Researcher: The target is a PepSY domain-containing protein from Pseudomonadota: MKTLILTALVMAFASPAFAADKCDVPTGQWQPREALQKKLESEGWKVRSIKTEHGCYEAKALDANGKKLEAVFNPKTLESVGADSDDG

The starting nanobody, numbered sequentially along its chain, is: EVQLLESGGGLVQPGGSLRLSCAASGRTSSIAIMGWFRQAPGKGREFVATILIGLDIDYYGDSVKGRFTISRDNSKNTAYLQMNSLRAEDTAVYYCAARNQLSLIVNKEELYDYWGQGTQVTVSS

Structure prediction before any mutation:
Amino acid sequence: MKTLILTALVMAFASPAFAADKCDVPTGQWQPREALQKKLESEGWKVRSIKTEHGCYEAKALDANGKKLEAVFNPKTLESVGADSDDG
Amino acid sequence: EVQLLESGGGLVQPGGSLRLSCAASGRTSSIAIMGWFRQAPGKGREFVATILIGLDIDYYGDSVKGRFTISRDNSKNTAYLQMNSLRAEDTAVYYCAARNQLSLIVNKEELYDYWGQGTQVTVSS
């Protein structure tokens, strides 16, 4: 029941998931946004912006070939979230 | 805990094609990257291709770019490697690999969390 009900996110296919469930981190435990930017840049991301979305960091960037990257990160651990979450 | 199972290897003539499959089972929702490495006799594992799940972005090793295509079937937790225009130097054991963290560092085998058993591809006239 509980998992069936939460999909009121309507989309006809993969719905926007609830990023906040994956990050659920008290604000006082957040690392600075600059720490995430530095980490991503060291891994080859060309970071364009990092915004707060539903209790997580959302990074928008380009790879070396100009392809768009958009991913969600835990603001405490700085680990990516979308791959193991309901919110993609 | 993720298990990876490769299939589709075999013997093929130069210029031919093969399609490899890698089926993932277990806690597959944690997988952020799936990819392929290969190991020719007497050599280390060489990066072949990877796909960044959720972003539908793929990267290829220089020796296979333009000939190989990686893809994924989200409904089956399966990655595919379409290998076209095969050459003798493509002969190797092909390994599927997966990683739980999204990264643009895709070509370092030590960073992958899970590995399949390998499937042999032999290109010979």

Modeller: All structures and binding outcomes here are predictions, with no measured affinities behind them.

Researcher: The binder's Asn100, in CDR3, grazes target Ser80. If Asn100Thr were the only change, would predicted binding remain the same?

Modeller: Yes, roughly. Threonine also just brushes Ser80, so this side chain probably contributes little. The starting design remains the running best.

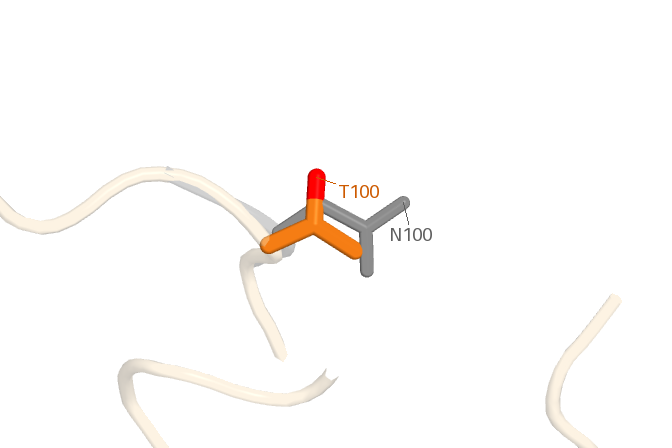
Asn100Thr, with no target residue close enough to draw; close-ups show old side chains gray, new ones orange and target residues blue. Here and below, any dashes link polar atoms that lie close in one sampled model; the text follows the consensus of the predictions, so the two can differ.

Researcher: The binder's Ser103, in CDR3, lightly touches Glu43 on the target's helix. Tell me whether Ser103Trp affects modelled binding.

Modeller: It seems to: binding weakens sharply. No reliable pose emerges, perhaps because the large indole ring lacks room.

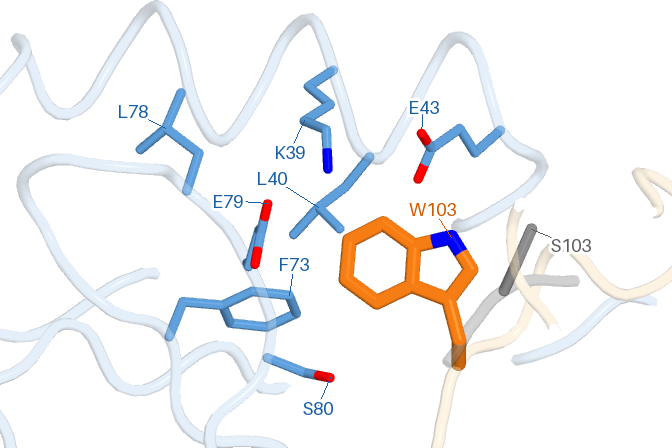
Ser103Trp beside target Lys39, Glu43, Phe73 and Ser80.

Researcher: Is Ser103Arg, at that same spot by Glu43, predicted to be deleterious?

Modeller: Yes, severely, again without a dependable pose. Arginine could in principle pair with glutamate, but both replacements suggest that small size matters more here.

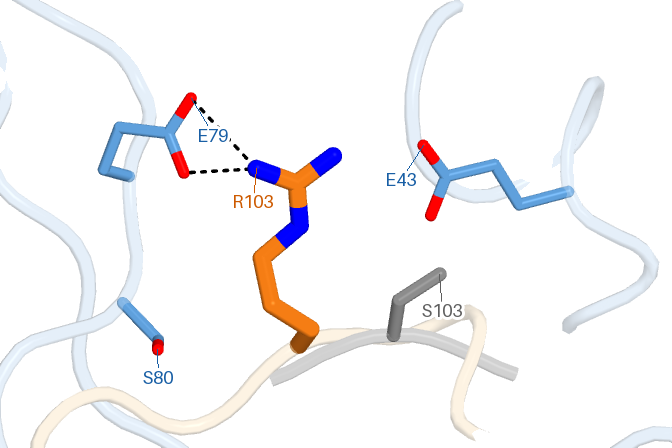
Ser103Arg with target Glu43, Glu79 and Ser80.

Researcher: The binder's Ile57, in CDR2, rests against target Lys67 and Leu69, while its Leu111, in CDR3, has no steady contact. With Ile57Pro and Leu111Arg together, would predicted binding stay the same?

Modeller: No, it would increase, and this variant becomes the running best. Pro57 only skims Leu69, but Arg111 forms a salt bridge with target Glu43 and a hydrogen bond to the Ser42 backbone. The pose shifts: binder Leu55 meets Ala71, Arg99 also pairs with Glu43, and Gln101 hydrogen-bonds to Lys39. Gln101 leaves target Glu79, and Leu102 loses its backbone bond to Ser80. Charge pairing is a plausible cause, though this variant cannot separate the two mutations.

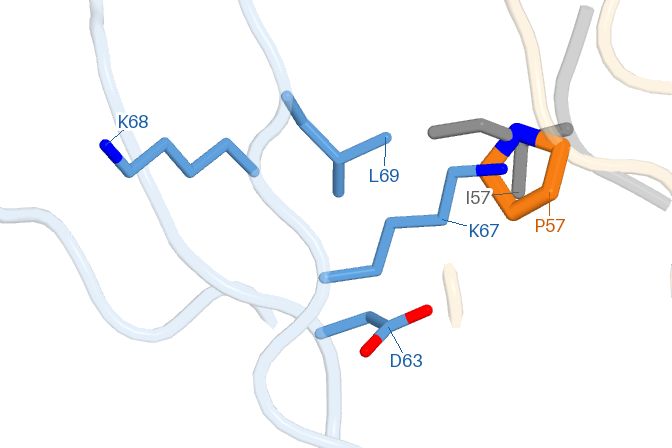
Ile57Pro with target Asp63, Lys67, Lys68 and Leu69.

Researcher: The binder's Leu102 now lies against target Trp45, Phe73 and Ser80, with a backbone hydrogen bond to Trp45. Does Leu102Asp affect modelled binding?

Modeller: It seems to: binding falls steeply, and the placement becomes uncertain. A carboxylate probably pays heavily for shedding water against that aromatic patch.

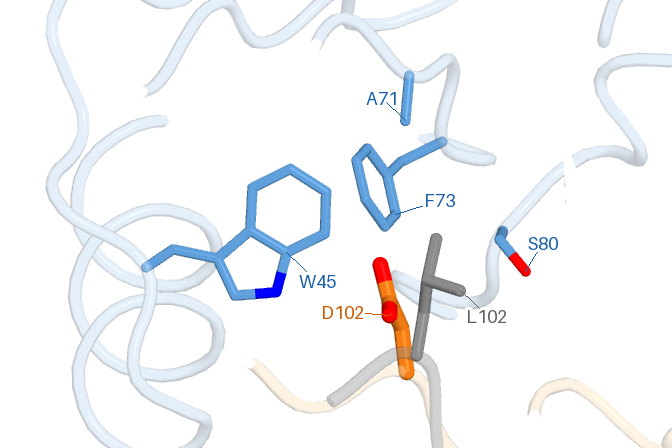
Leu102Asp, laid onto the earlier pose, with target Trp45, Ala71, Phe73 and Ser80.

Researcher: The binder's Arg111 holds target Ser42 and Glu43. Is Arg111Tyr expected to be deleterious?

Modeller: Yes. Tyrosine finds no steady partner, and the pose shifts. The contacts gained by binder Leu55, Arg99 and Gln101 disappear, while the original ones to target Glu79 and Ser80 return. Arginine therefore seems to anchor the newer pose.

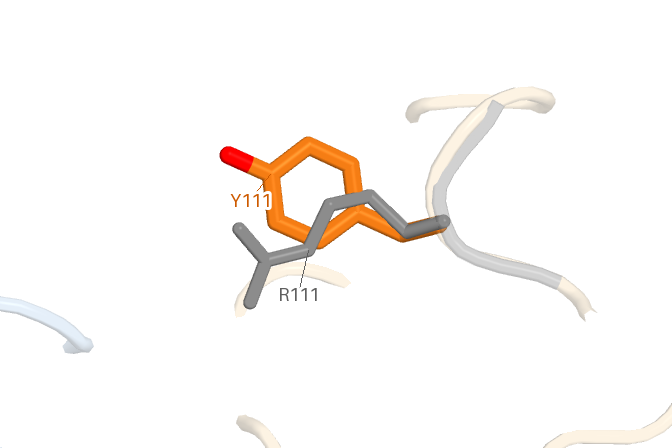
Arg111Tyr, with the old binder laid onto the new pose and no target residue near enough to draw.

Researcher: The binder's Gln101 bonds to target Lys39 and touches Glu43. Its Leu104 nestles against Gly44, Trp45, Asp63 and Leu69, bonding backbone to backbone with Glu43. With Gln101Asn and Leu104Phe, would predicted binding hold?

Modeller: No, it would drop greatly, with no trustworthy pose. Asparagine may be too short or phenylalanine too bulky; this pair alone cannot say which.

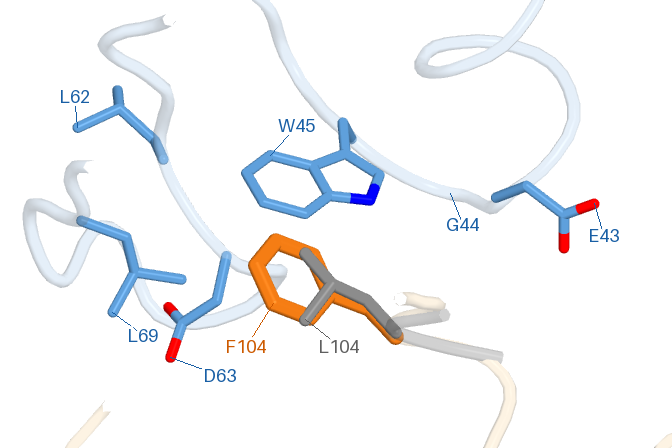
Leu104Phe, one of the paired mutations, with target Gly44, Trp45, Asp63 and Leu69.

Researcher: The binder's Ile105 covers target Glu43 and Gly44. Tell me whether Ile105Thr affects predicted binding.

Modeller: It seems to: binding weakens greatly. Thr105 makes a backbone hydrogen bond with Glu43, but the packing goes, as do the bonds from binder Leu102 to Trp45 and Arg111 to Ser42. Isoleucine's larger nonpolar surface may steady the surrounding loop.

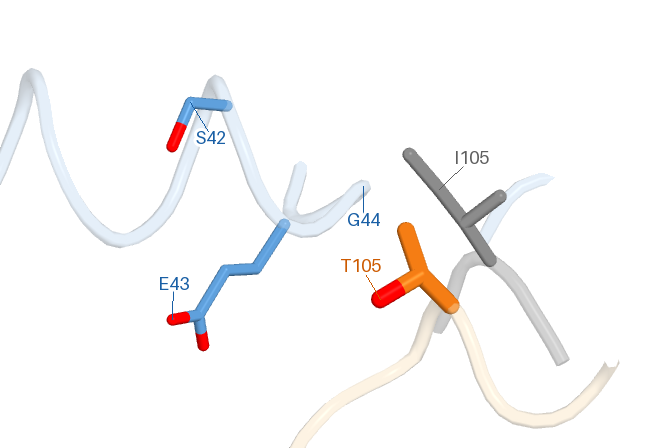
Ile105Thr with target Ser42, Glu43 and Gly44.

Researcher: The binder's Pro57 just reaches target Leu69. Is Pro57Asp deleterious in the predictions?

Modeller: No, it is about neutral, so proline stays. Aspartate packs against Leu69 and forms a salt bridge with target Lys67, but that pairing may merely repay the cost of displacing water.

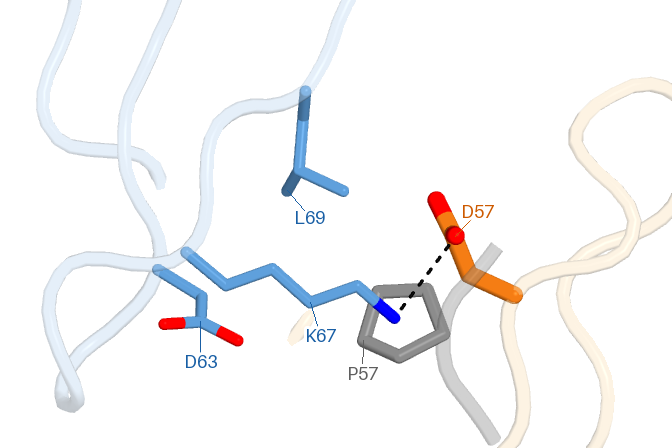
Pro57Asp with target Asp63, Lys67 and Leu69.

Researcher: If Arg111Trp replaced the binder's link to target Ser42 and Glu43, would predicted binding remain the same?

Modeller: No, it would decrease. Tryptophan only grazes Glu43, and the pose shifts, with the same contacts traded as for tyrosine. Aromatic bulk apparently cannot substitute for the positive charge.

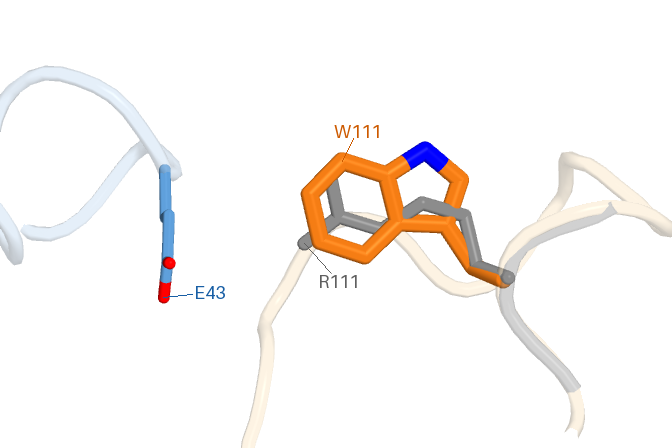
Arg111Trp near target Glu43, with the old binder laid onto the new pose.

Researcher: Back to the binder's Leu104, between target Trp45 and Leu69. Does Leu104Phe alone affect modelled binding?

Modeller: It seems to: binding weakens drastically, with no settled pose. The ring is probably the wrong shape for this pocket. That suffices to explain the earlier pair's result, leaving the effect of Gln101Asn unknown.

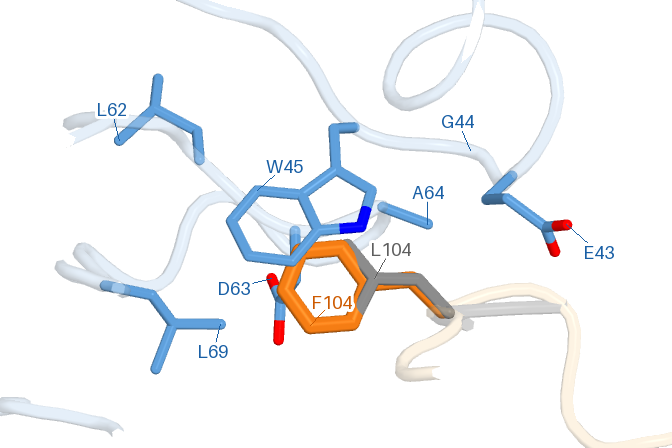
Leu104Phe with target Gly44, Trp45, Asp63 and Leu69.

Researcher: Is Leu104Asn, in the same pocket, predicted to be deleterious?

Modeller: Yes, strongly, and its placement is also unreliable. Asparagine is branched much like leucine but polar, so the pocket seems to need nonpolar character as well as fit.

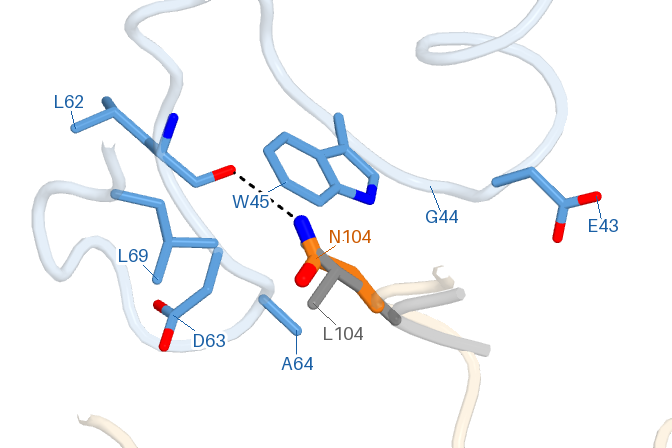
Leu104Asn with target Gly44, Trp45, Asp63 and Leu69.

Researcher: The binder's Ala32, in CDR1, makes no steady contact with the target. If Ala32Gly were the only difference from the running best, would predicted binding remain the same?

Modeller: No, it would increase, making this the running best. Glycine has no steady contact either, so contacts don't explain the gain. Extra backbone freedom is one possibility.

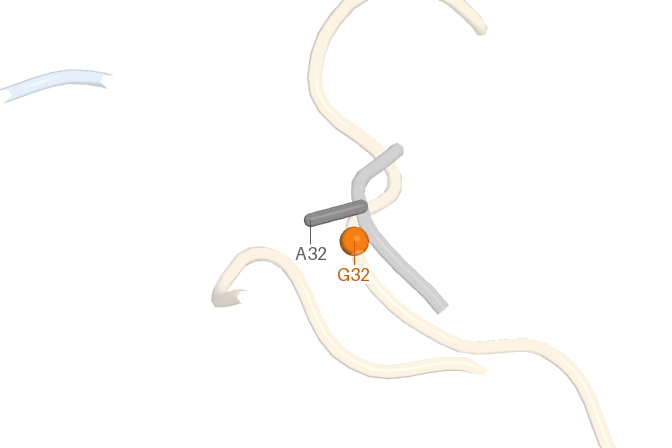
Ala32Gly, with no target residue close enough to draw.

Researcher: Tell me whether Ile105Asp, where the binder lies over target Glu43 and Gly44, affects predicted binding.

Modeller: It seems to: binding is far weaker, with no convincing pose. Like threonine, aspartate gives up nonpolar surface, and its charge may also repel Glu43.

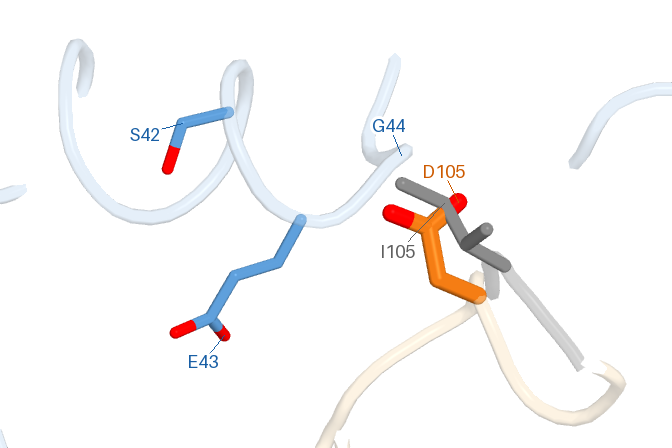
Ile105Asp with target Ser42, Glu43 and Gly44.

Researcher: Is Leu104Gln, in the target pocket lined by Gly44, Trp45, Asp63 and Leu69, expected to be deleterious?

Modeller: Yes, very. Glutamine keeps leucine's contacts, but the pose shifts, and target Trp45 loses its packing with binder Leu55 and its backbone bond with Leu102. Touching the same residues seems insufficient when a polar amide replaces hydrocarbon.

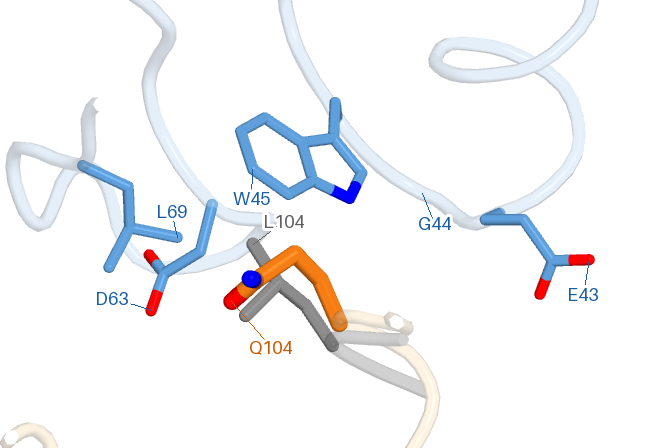
Leu104Gln with target Gly44, Trp45, Asp63 and Leu69, the old binder laid onto the new pose.

Researcher: The binder's Gln101 hydrogen-bonds to target Lys39 and leans on Glu43. With Gln101Tyr, would predicted binding stay the same?

Modeller: No, it would increase, and the variant becomes the running best. Tyrosine packs against target Lys39, Glu43, Phe73 and Leu78, and hydrogen-bonds to the Leu78 backbone. Filling the space between helix and loop probably outweighs a new drawback: binder Arg99 now sits near the like-charged Lys39.

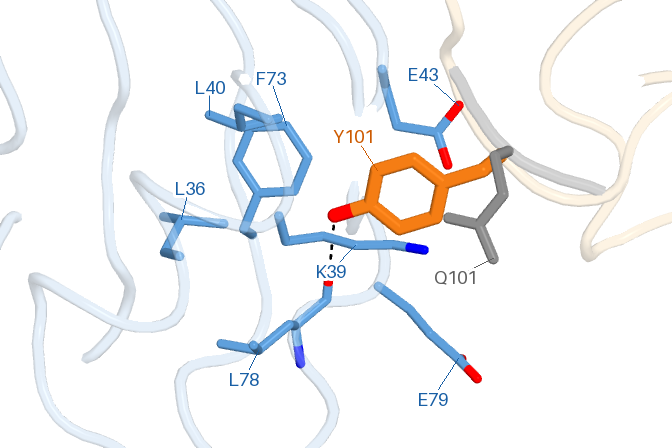
Gln101Tyr with target Lys39, Glu43, Phe73 and Leu78.

Researcher: The binder's Arg111 still engages target Ser42 and Glu43. Does Arg111Gln affect modelled binding?

Modeller: It seems to: binding weakens. Glutamine makes no steady contact. Binder Arg99 moves away from Lys39 but loses its salt bridge with Glu43, Tyr101 trades Lys39 for Glu79, and Leu102 regains its bond to Ser80. A neutral polar group apparently serves no better than the aromatics.

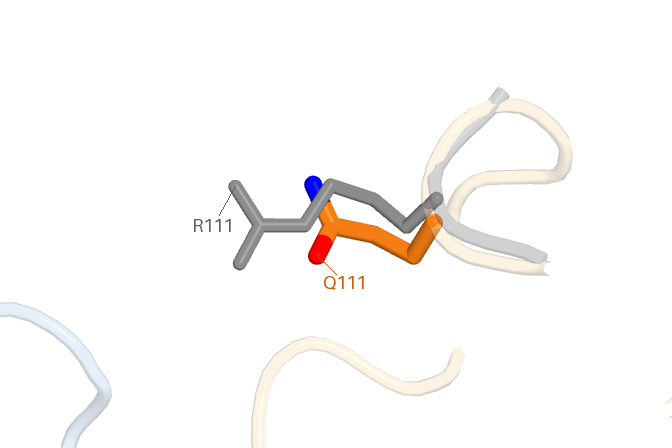
Arg111Gln, with the old binder laid onto the new pose and no target residue near enough to draw.

Researcher: Which design comes out best, and what does this target want?

Modeller: The one carrying Ala32Gly, Ile57Pro, Gln101Tyr and Leu111Arg, predicted to bind far better than the start, with a confidently modelled interface: EVQLLESGGGLVQPGGSLRLSCAASGRTSSIGIMGWFRQAPGKGREFVATILIGLDPDYYGDSVKGRFTISRDNSKNTAYLQMNSLRAEDTAVYYCAARNYLSLIVNKEERYDYWGQGTQVTVSS

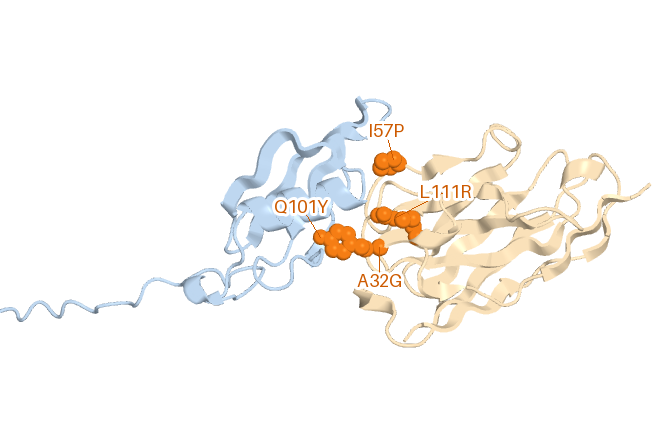
The final complex, with the target pale blue, the binder pale orange and side chains that differ from the start as orange spheres.

Modeller: The predictions favor a CDR3 wrapped around target Glu43 and Trp45. Binder Arg99 and Arg111 both pair with Glu43, and position 111 appears to need that positive charge. Position 101 benefits from tyrosine reaching Phe73 and Leu78. Position 103 favors a small residue, with serine hydrogen-bonding to Glu43 in the final model. Leu102, Leu104 and Ile105 supply closely fitted nonpolar packing around Gly44, Trp45 and Leu69.

Elsewhere in the binder, Tyr59 hydrogen-bonds to target Asp63, glycine is preferred at 32, and positions 57 and 100 tolerate the swaps tried. The predictions argue against bulk at 103, a phenyl ring at 104, polar or acidic replacements at 102, 104 and 105, and neutral residues at 111.